# Mutating a nanobody against an Oscillibacter protein

The target was the permease prefix domain 1-containing protein from Oscillibacter valericigenes.

Target sequence: MTRGEYIREVSASLKRLTKREREAIRRELDGHMEDHMESLRELGYDEELAEERTIAAMGDPEEVGRELNKQYPFR

Starting nanobody, numbered sequentially along the chain: QVQLVESGGGLVQVGGSLRLSCVVSGSDFSISTVGWYRQAPGKRREMVADITSDGDAAYAGSVKGRFTISRDNAKKTSYLQMNNVKPEDTGVYYCRLLSPFSYWGQGTQVTVSS

Predicted structure:
């Protein structure tokens, strides 16, 4: 699974948010994951291993999506 | 509301040991990776260690073999065991949750004296 695939899976679980809100979440998650990948590269992980560990660190995309839905108001 | 509270900091002599704790509330701790970071005065905040939800740990080279990160999901707590501390370990230690977004604690001061 790639970082892009992960973010798409989380985004797919955000059923009640607007297009703008989903895009903002995608950007925030992308920046988040890049920041963590940088930390892992500083520890000596190559790009592939840093991506793999970052995805593991974020957790199950459906669970993450459910947690995010709780933090956004219904419309 | 997500809150992270670090504790256990203080003064420790070179070669000594200290255990830091990070208690988390307001989130699903069990699904998130916990990271420990530190910041010395005038320096960038740097990663010290992280631990995944299933217990896989990674360490900065400067602390490998001396520090141990762990977690207790039932208590929503992560620990950083600092052994054989050195002057360069002095700084403010922060815990961080990574999922769904990044959440930080307020930090706990560790001061290593000779």
């Amino acid at each position: 699974m790639t970082r892009g695939e992960y973010i798409r899976e989380v985004s797919a679980s955000l059923k009640r948010l607007t297009k703008r809100e989903r895009e903002a979440i995608r950007r925030e998650l992308d920046g988040h994951m890049e920041d963590h990948m940088e930390s892992l590269r500083e520890l000596g992980y190559d790009e592939e291993l840093a991506e793999e560990r970052t995805i593991a660190a974020m957790g199950d995309p459906e669970e993450v999506g459910r947690e995010l839905n709780k933090q956004y108001p219904f419309r | 509301q997500v809150q992270l509270v670090e504790s256990g900091g203080g003064l420790v002599q070179v070669g000594g040991s200290l255990r830091l704790s990070c208690v988390v509330s307001g989130s699903d701790f069990s699904i998130s990776t916990v990271g420990w970071y530190r910041q010395a005065p005038g320096k960038r905040r740097e990663m010290v260690a992280d631990i995944t939800s299933d217990g896989d740990a990674a360490y900065a080279g400067s602390v490998k073999g001396r520090f141990t990160i762990s977690r207790d999901n039932a208590k929503k707590t992560s620990y950083l065991q600092m052994n054989n501390v050195k002057p360069e370990d002095t700084g403010v230690y922060y815990c961080r949750l990574l999922s769904p977004f990044s959440y930080w604690g307020q930090g706990t001061q560790v001061t290593v004296s000779s």

All structures and binding effects described here were computed rather than measured.

## Leu98 to Phe and Ser99 to Trp

Swapping in Leu98 to Phe and Ser99 to Trp, both in CDR3, gave a stronger predicted binder than the starting design. Leu98 had rested against the target's His36, whereas Phe98 also packed against its His32, Ala57 and Met58. Trp99 kept serine's contacts with target Met58, including a hydrogen bond to its backbone, and reached Glu63, Val64 and Glu67 as well.

The broad rings probably covered these helices more fully, although their separate contributions were unresolved. Both were carried forward.

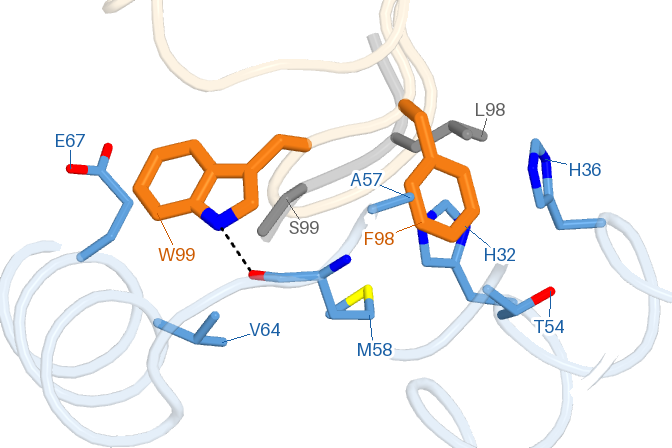
Leu98 to Phe and Ser99 to Trp, with old side chains in gray, new ones in orange and target residues, including His32, His36, Met58 and Val64, in blue. Each close-up shows one of several predicted models, with close polar atoms joined by dashes; the text follows the consensus of the predictions, so the two can differ.

## Arg96 to Lys, Phe98 to Tyr and Phe101 to Tyr

The short version for these CDR3 mutations: likely much worse binding than the best design so far. Lys96 retained a positive charge but lost arginine's salt bridge to target Asp35. Tyr98 preserved phenylalanine's contacts, while Tyr101 left the target's Glu28, Leu29, His32 and Leu68 for Gln71. Even conservative mutations can rearrange an interface, and these were discarded.

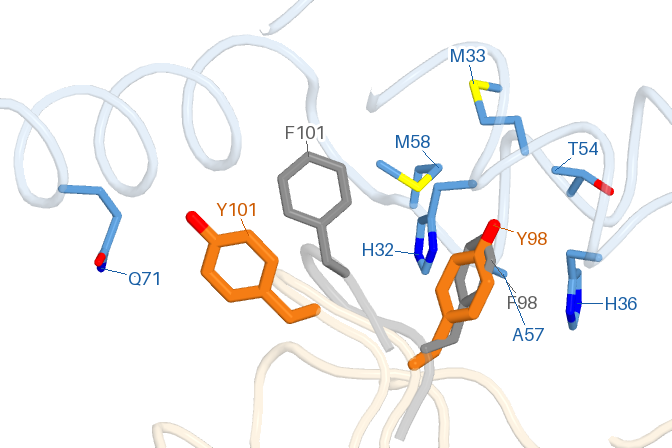
Phe98 to Tyr and Phe101 to Tyr, with target residues including His32, His36, Met58 and Gln71.

## Trp99 to Ser and Ser102 to Gln

Against this target, the variant with Trp99 to Ser and Ser102 to Gln was a far worse predicted binder than the best design so far. It could not be placed reliably, leaving no new contacts to interpret. Removing tryptophan's broad packing plausibly hurt, but the mutation of Ser102, which had only grazed target His32, may also have mattered.

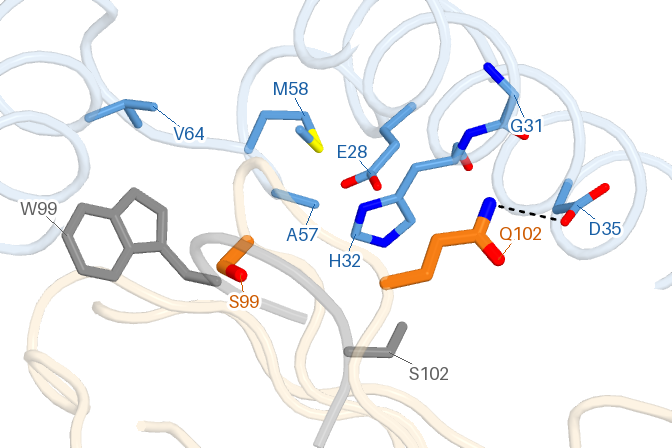
Trp99 to Ser and Ser102 to Gln, with target residues including His32, Asp35, Met58 and Val64.

## Tyr59 to Arg, Phe101 to Gly and Ser102 to Tyr

According to the prediction, this variant bound far worse than the best design so far, and its position on the target was uncertain. Glycine removed the ring that had lain against target Glu28, Leu29, His32 and Leu68, and may have loosened CDR3. The binder's Tyr59 and Ser102 had made only glancing contacts, but their mutations could have contributed too.

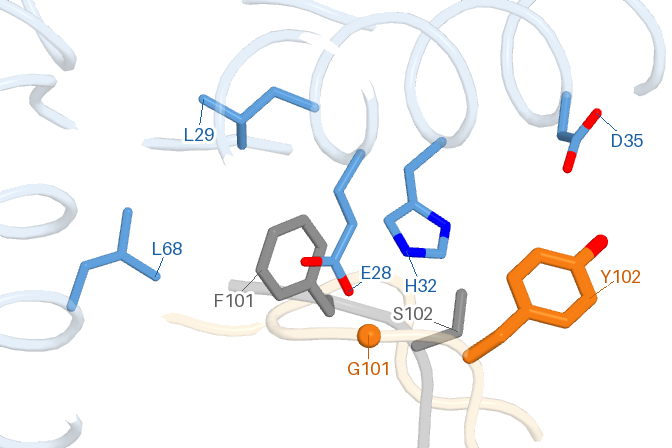
Phe101 to Gly and Ser102 to Tyr, with target Glu28, Leu29, His32, Asp35 and Leu68.

## Asp28 to Phe

With Asp28 to Phe swapped into CDR1, the nanobody ended up a much weaker predicted binder than the best design so far. Asp28 had no consistent target partner, and the variant gave no dependable bound arrangement, so contacts did not explain the drop. The mutation was set aside.

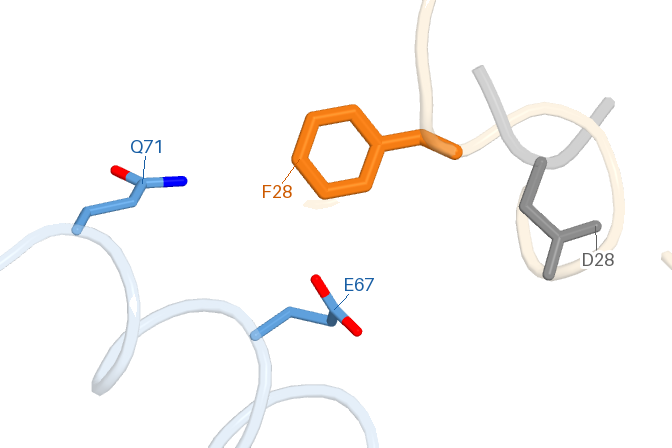
Asp28 to Phe, with target Glu67 and Gln71.

## Asp50 to His and Phe98 to Leu

In short, Asp50 to His with Phe98 to Leu meant far worse expected binding than the best design so far. No trustworthy complex emerged. Histidine removed the CDR2 negative charge that had paired with target Arg53, while leucine removed the ring that had spanned the target's His32, His36, Ala57 and Met58. Either loss could have been responsible.

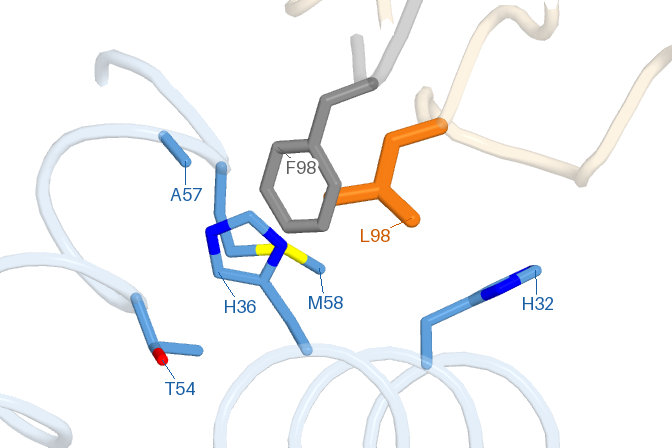
Phe98 to Leu, with target His32, His36, Thr54, Ala57 and Met58.

## Asp56 to Tyr, Tyr59 to Phe and Ser102 to Ile

This variant was modelled as a much poorer binder than the best design so far, with no clear placement on the target. Asp56 in CDR2 had held target Arg53 through a salt bridge and a backbone hydrogen bond. Neutral tyrosine could not supply that charge pairing, a plausible cost that could not be separated from the other mutations.

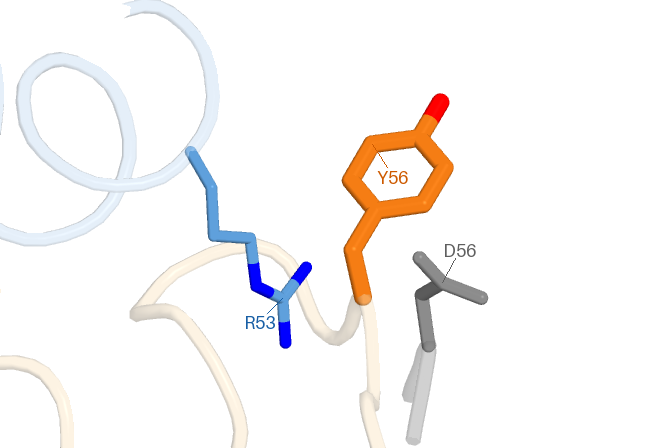
Asp56 to Tyr, with target Arg53.

## Ser102 to Leu

The prediction had the Ser102 to Leu variant binding far worse than the best design so far, again without a reliable complex. Serine's faint contact with target His32 hardly explained this. A small polar residue may have suited the shape of CDR3, which would also fit the earlier designs carrying glutamine, tyrosine or isoleucine here. Serine stayed.

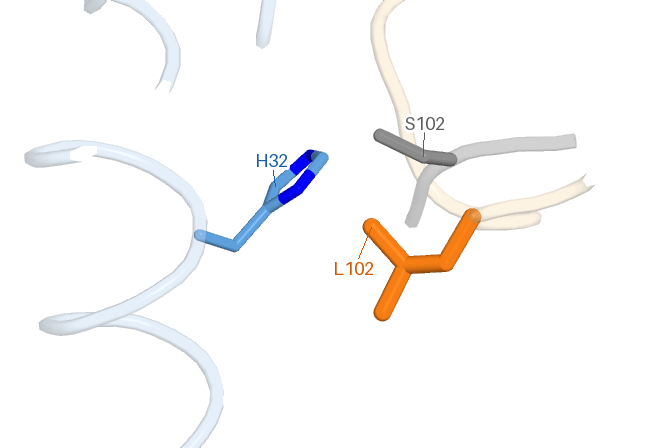
Ser102 to Leu, with target His32.

## Phe101 to Lys

Putting in Phe101 to Lys left a much weaker predicted binder than the best design so far. Phenylalanine had covered a partly hydrophobic patch including target Leu29 and Leu68, whereas lysine found no lasting partner, perhaps because its charge suited that surface poorly.

The nanobody also shifted. Its Phe98 lost packing against target Met58, its Trp99 lost the hydrogen bond to that residue's backbone, and its Ala58 left target Tyr45.

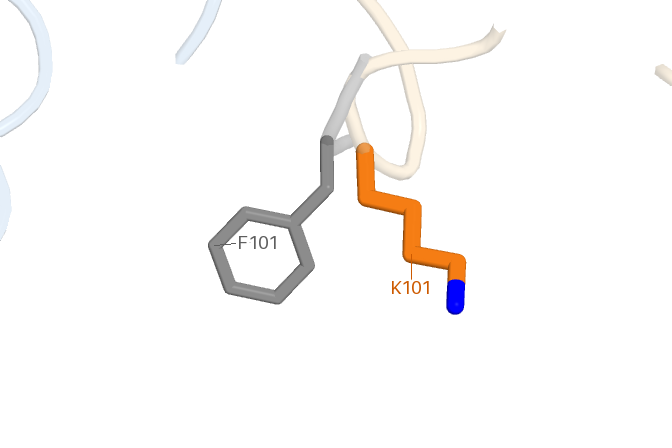
Phe101 to Lys, with no target residue near enough to draw.

## Ile51 to Val

The short version for Ile51 to Val: likely better binding than the best design so far. Neither side chain made steady target contact from this CDR2 position, although the binder's framework Ala60 gained packing against target Leu43. The smaller side chain may have acted indirectly, by adjusting how the nanobody sat. Val51 was carried forward.

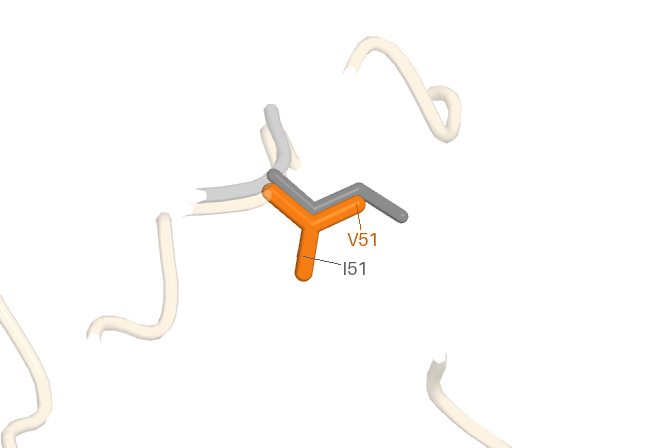
Ile51 to Val, with no target residue near enough to draw.

## Ile31 to Arg, Thr33 to Asn and Pro100 to Ala

Against the target, this variant was a better predicted binder than the best design so far. In CDR1, Arg31 formed a salt bridge with target Glu63, where isoleucine had lacked a steady contact, and Asn33 packed against target Ala57, which threonine had only brushed. Ala100 kept proline's packing against target Glu67 but lost its backbone hydrogen bond to target His32.

Elsewhere, the binder's Met47 gained a backbone hydrogen bond to target Glu42, and its Phe98 reached target Thr54, while some other contacts disappeared, including the one just gained by Ala60. The new charge pair was a plausible benefit, though never tested alone. All three mutations were kept.

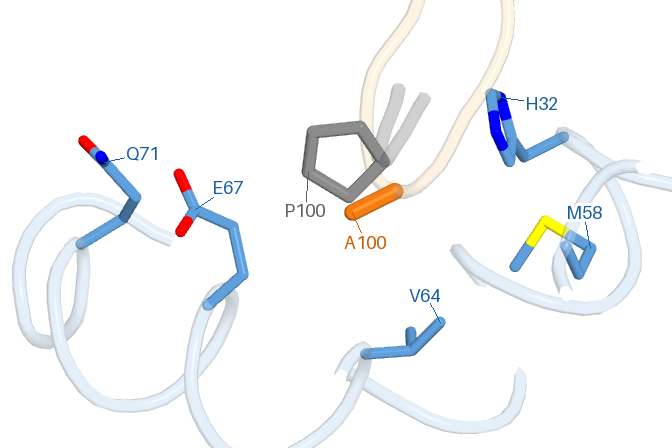
Pro100 to Ala, with target His32, Met58, Val64, Glu67 and Gln71.

## Phe98 to Asn and Ser102 to Tyr

According to the prediction, this variant bound far worse than the best design so far. It had no convincing position on the target. Small, polar asparagine was unlikely to replace a ring lying across target His32, His36, Thr54, Ala57 and Met58. However, enlarging the binder's Ser102 had already been costly alone, so both mutations were suspects.

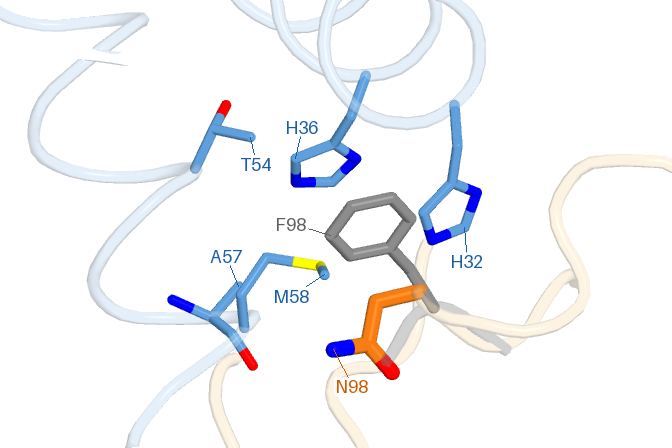
Phe98 to Asn, with target His32, His36, Thr54, Ala57 and Met58.

## Asp28 to Phe, Tyr59 to Leu and Phe101 to His

With these mutations swapped in, the nanobody became a stronger predicted binder than the best design so far. Phe28 packed against target Glu67, which aspartate had not engaged, and the binder's Arg31 added packing against target Glu63. Leu59, like tyrosine, only skimmed target Leu43. His101 touched the target lightly, where phenylalanine had by then been packing against its Glu67, Leu68 and Gln71.

All three were carried forward. Asp28 to Phe had fared very badly alone in an earlier design, so its effect apparently depended on the accompanying mutations or those adopted in between.

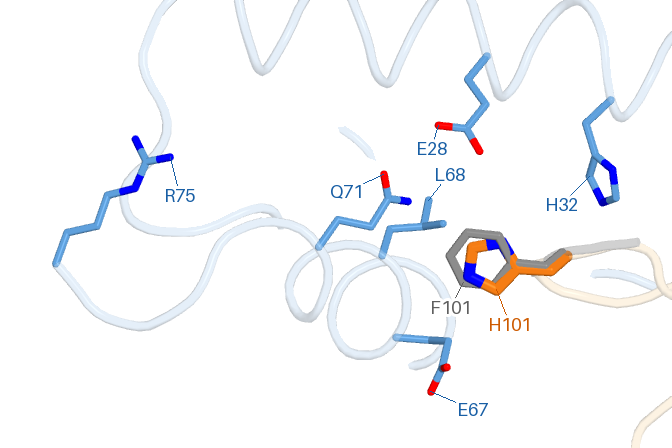
Phe101 to His, with target residues including Glu28, His32, Glu67, Leu68 and Gln71.

## Phe98 to Ile

In brief, Phe98 to Ile meant much worse expected binding than the best design so far. Isoleucine retained packing against target His36 but gave up its His32, Thr54, Ala57 and Met58. The neighboring binder residues Trp99 and Ala100 lost contacts too. Hydrophobicity alone seemed insufficient: this site probably needed the reach and flat face of a ring.

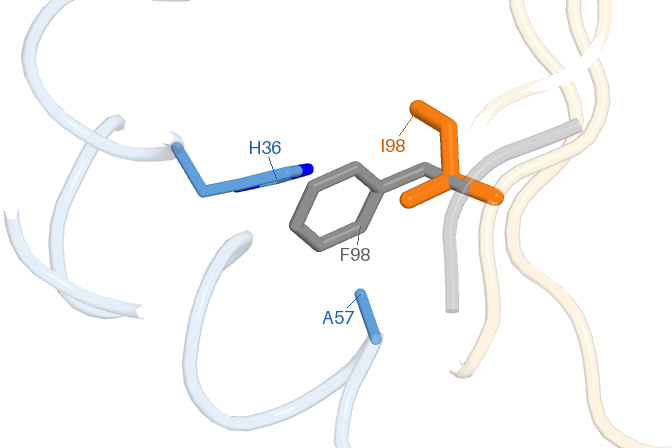
Phe98 to Ile, with target His36 and Ala57.

## Asp56 to Ser, Ala57 to Tyr and Arg96 to Thr

This variant was computed to be a far worse binder than the best design so far. Ser56 hydrogen-bonded to target Arg53 but lost the salt bridge, and Thr96 lost the bridge to target Asp35. Tyrosine at binder position 57 only grazed target Arg53, as alanine had. The missing charge pairs were the likeliest explanation, and the mutations were dropped.

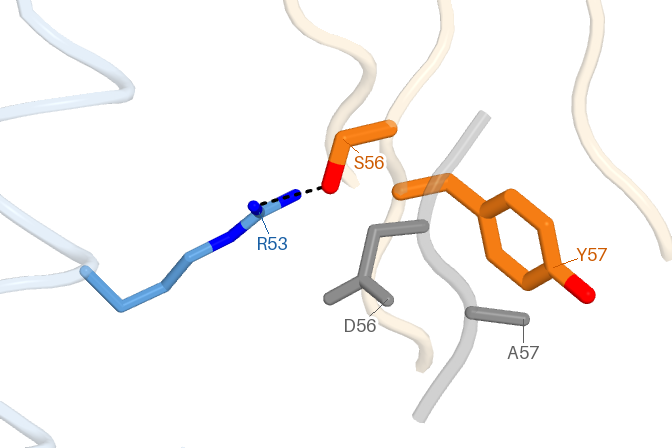
The binder's Asp56 to Ser and Ala57 to Tyr, with target Arg53.

## Arg31 to Gly, Asp50 to His and Ala100 to Ile

The prediction had this variant binding far worse than the best design so far. Gly31 lost the salt bridge to target Glu63, and His50 lost the one to target Arg53 while staying against Leu40. The binder's Phe28 and Tyr37 also let go of target Glu67 and Ser39, respectively. Ile100 added packing against target Val64 and Leu68, but this and other gains apparently could not offset the losses.

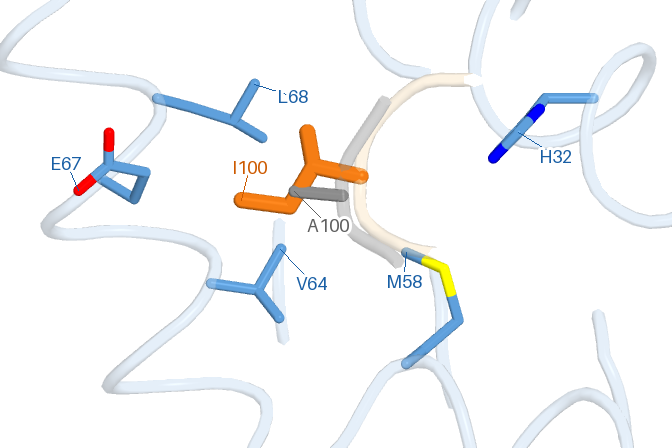
Ala100 to Ile, with target His32, Met58, Val64, Glu67 and Leu68.

## The resulting design and what the target wanted

The best design overall combined Asp28 to Phe, Ile31 to Arg, Thr33 to Asn, Ile51 to Val, Tyr59 to Leu, Leu98 to Phe, Ser99 to Trp, Pro100 to Ala and Phe101 to His. It was predicted to bind far better than the starting nanobody, with a confidently modelled interface.

Its sequence: QVQLVESGGGLVQVGGSLRLSCVVSGSFFSRSNVGWYRQAPGKRREMVADVTSDGDAALAGSVKGRFTISRDNAKKTSYLQMNNVKPEDTGVYYCRLFWAHSYWGQGTQVTVSS

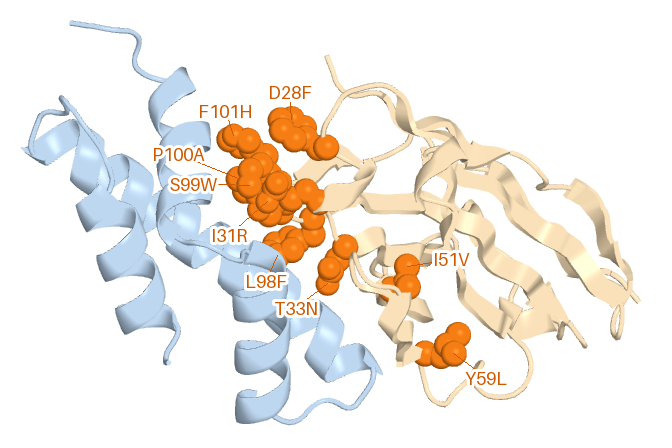
The whole complex, with the target in pale blue, the binder in pale orange and side chains that differ from the start as orange spheres.

The predictions favored an aromatic center in CDR3, with Phe98 across the target's His32, His36, Thr54, Ala57 and Met58, and Trp99 extending over its Glu63, Val64 and Glu67. Around this, they favored complementary charges: binder Arg31 against target Glu63, binder Arg96 against target Asp35, and binder Asp50 and Asp56 against target Arg53. The evidence for these pairs came from combined mutations. The framework's Tyr37, Arg44 and Met47, never varied, added contacts along target Ser39, Glu42 and Leu43.

The predictions disfavored removing the rings at binder positions 98 and 99, breaking the salt bridges, or enlarging Ser102. At position 101 they accommodated phenylalanine or, in combination, histidine, but penalized lysine. They favored valine over isoleucine at position 51, and accepted phenylalanine at position 28 only alongside other changes.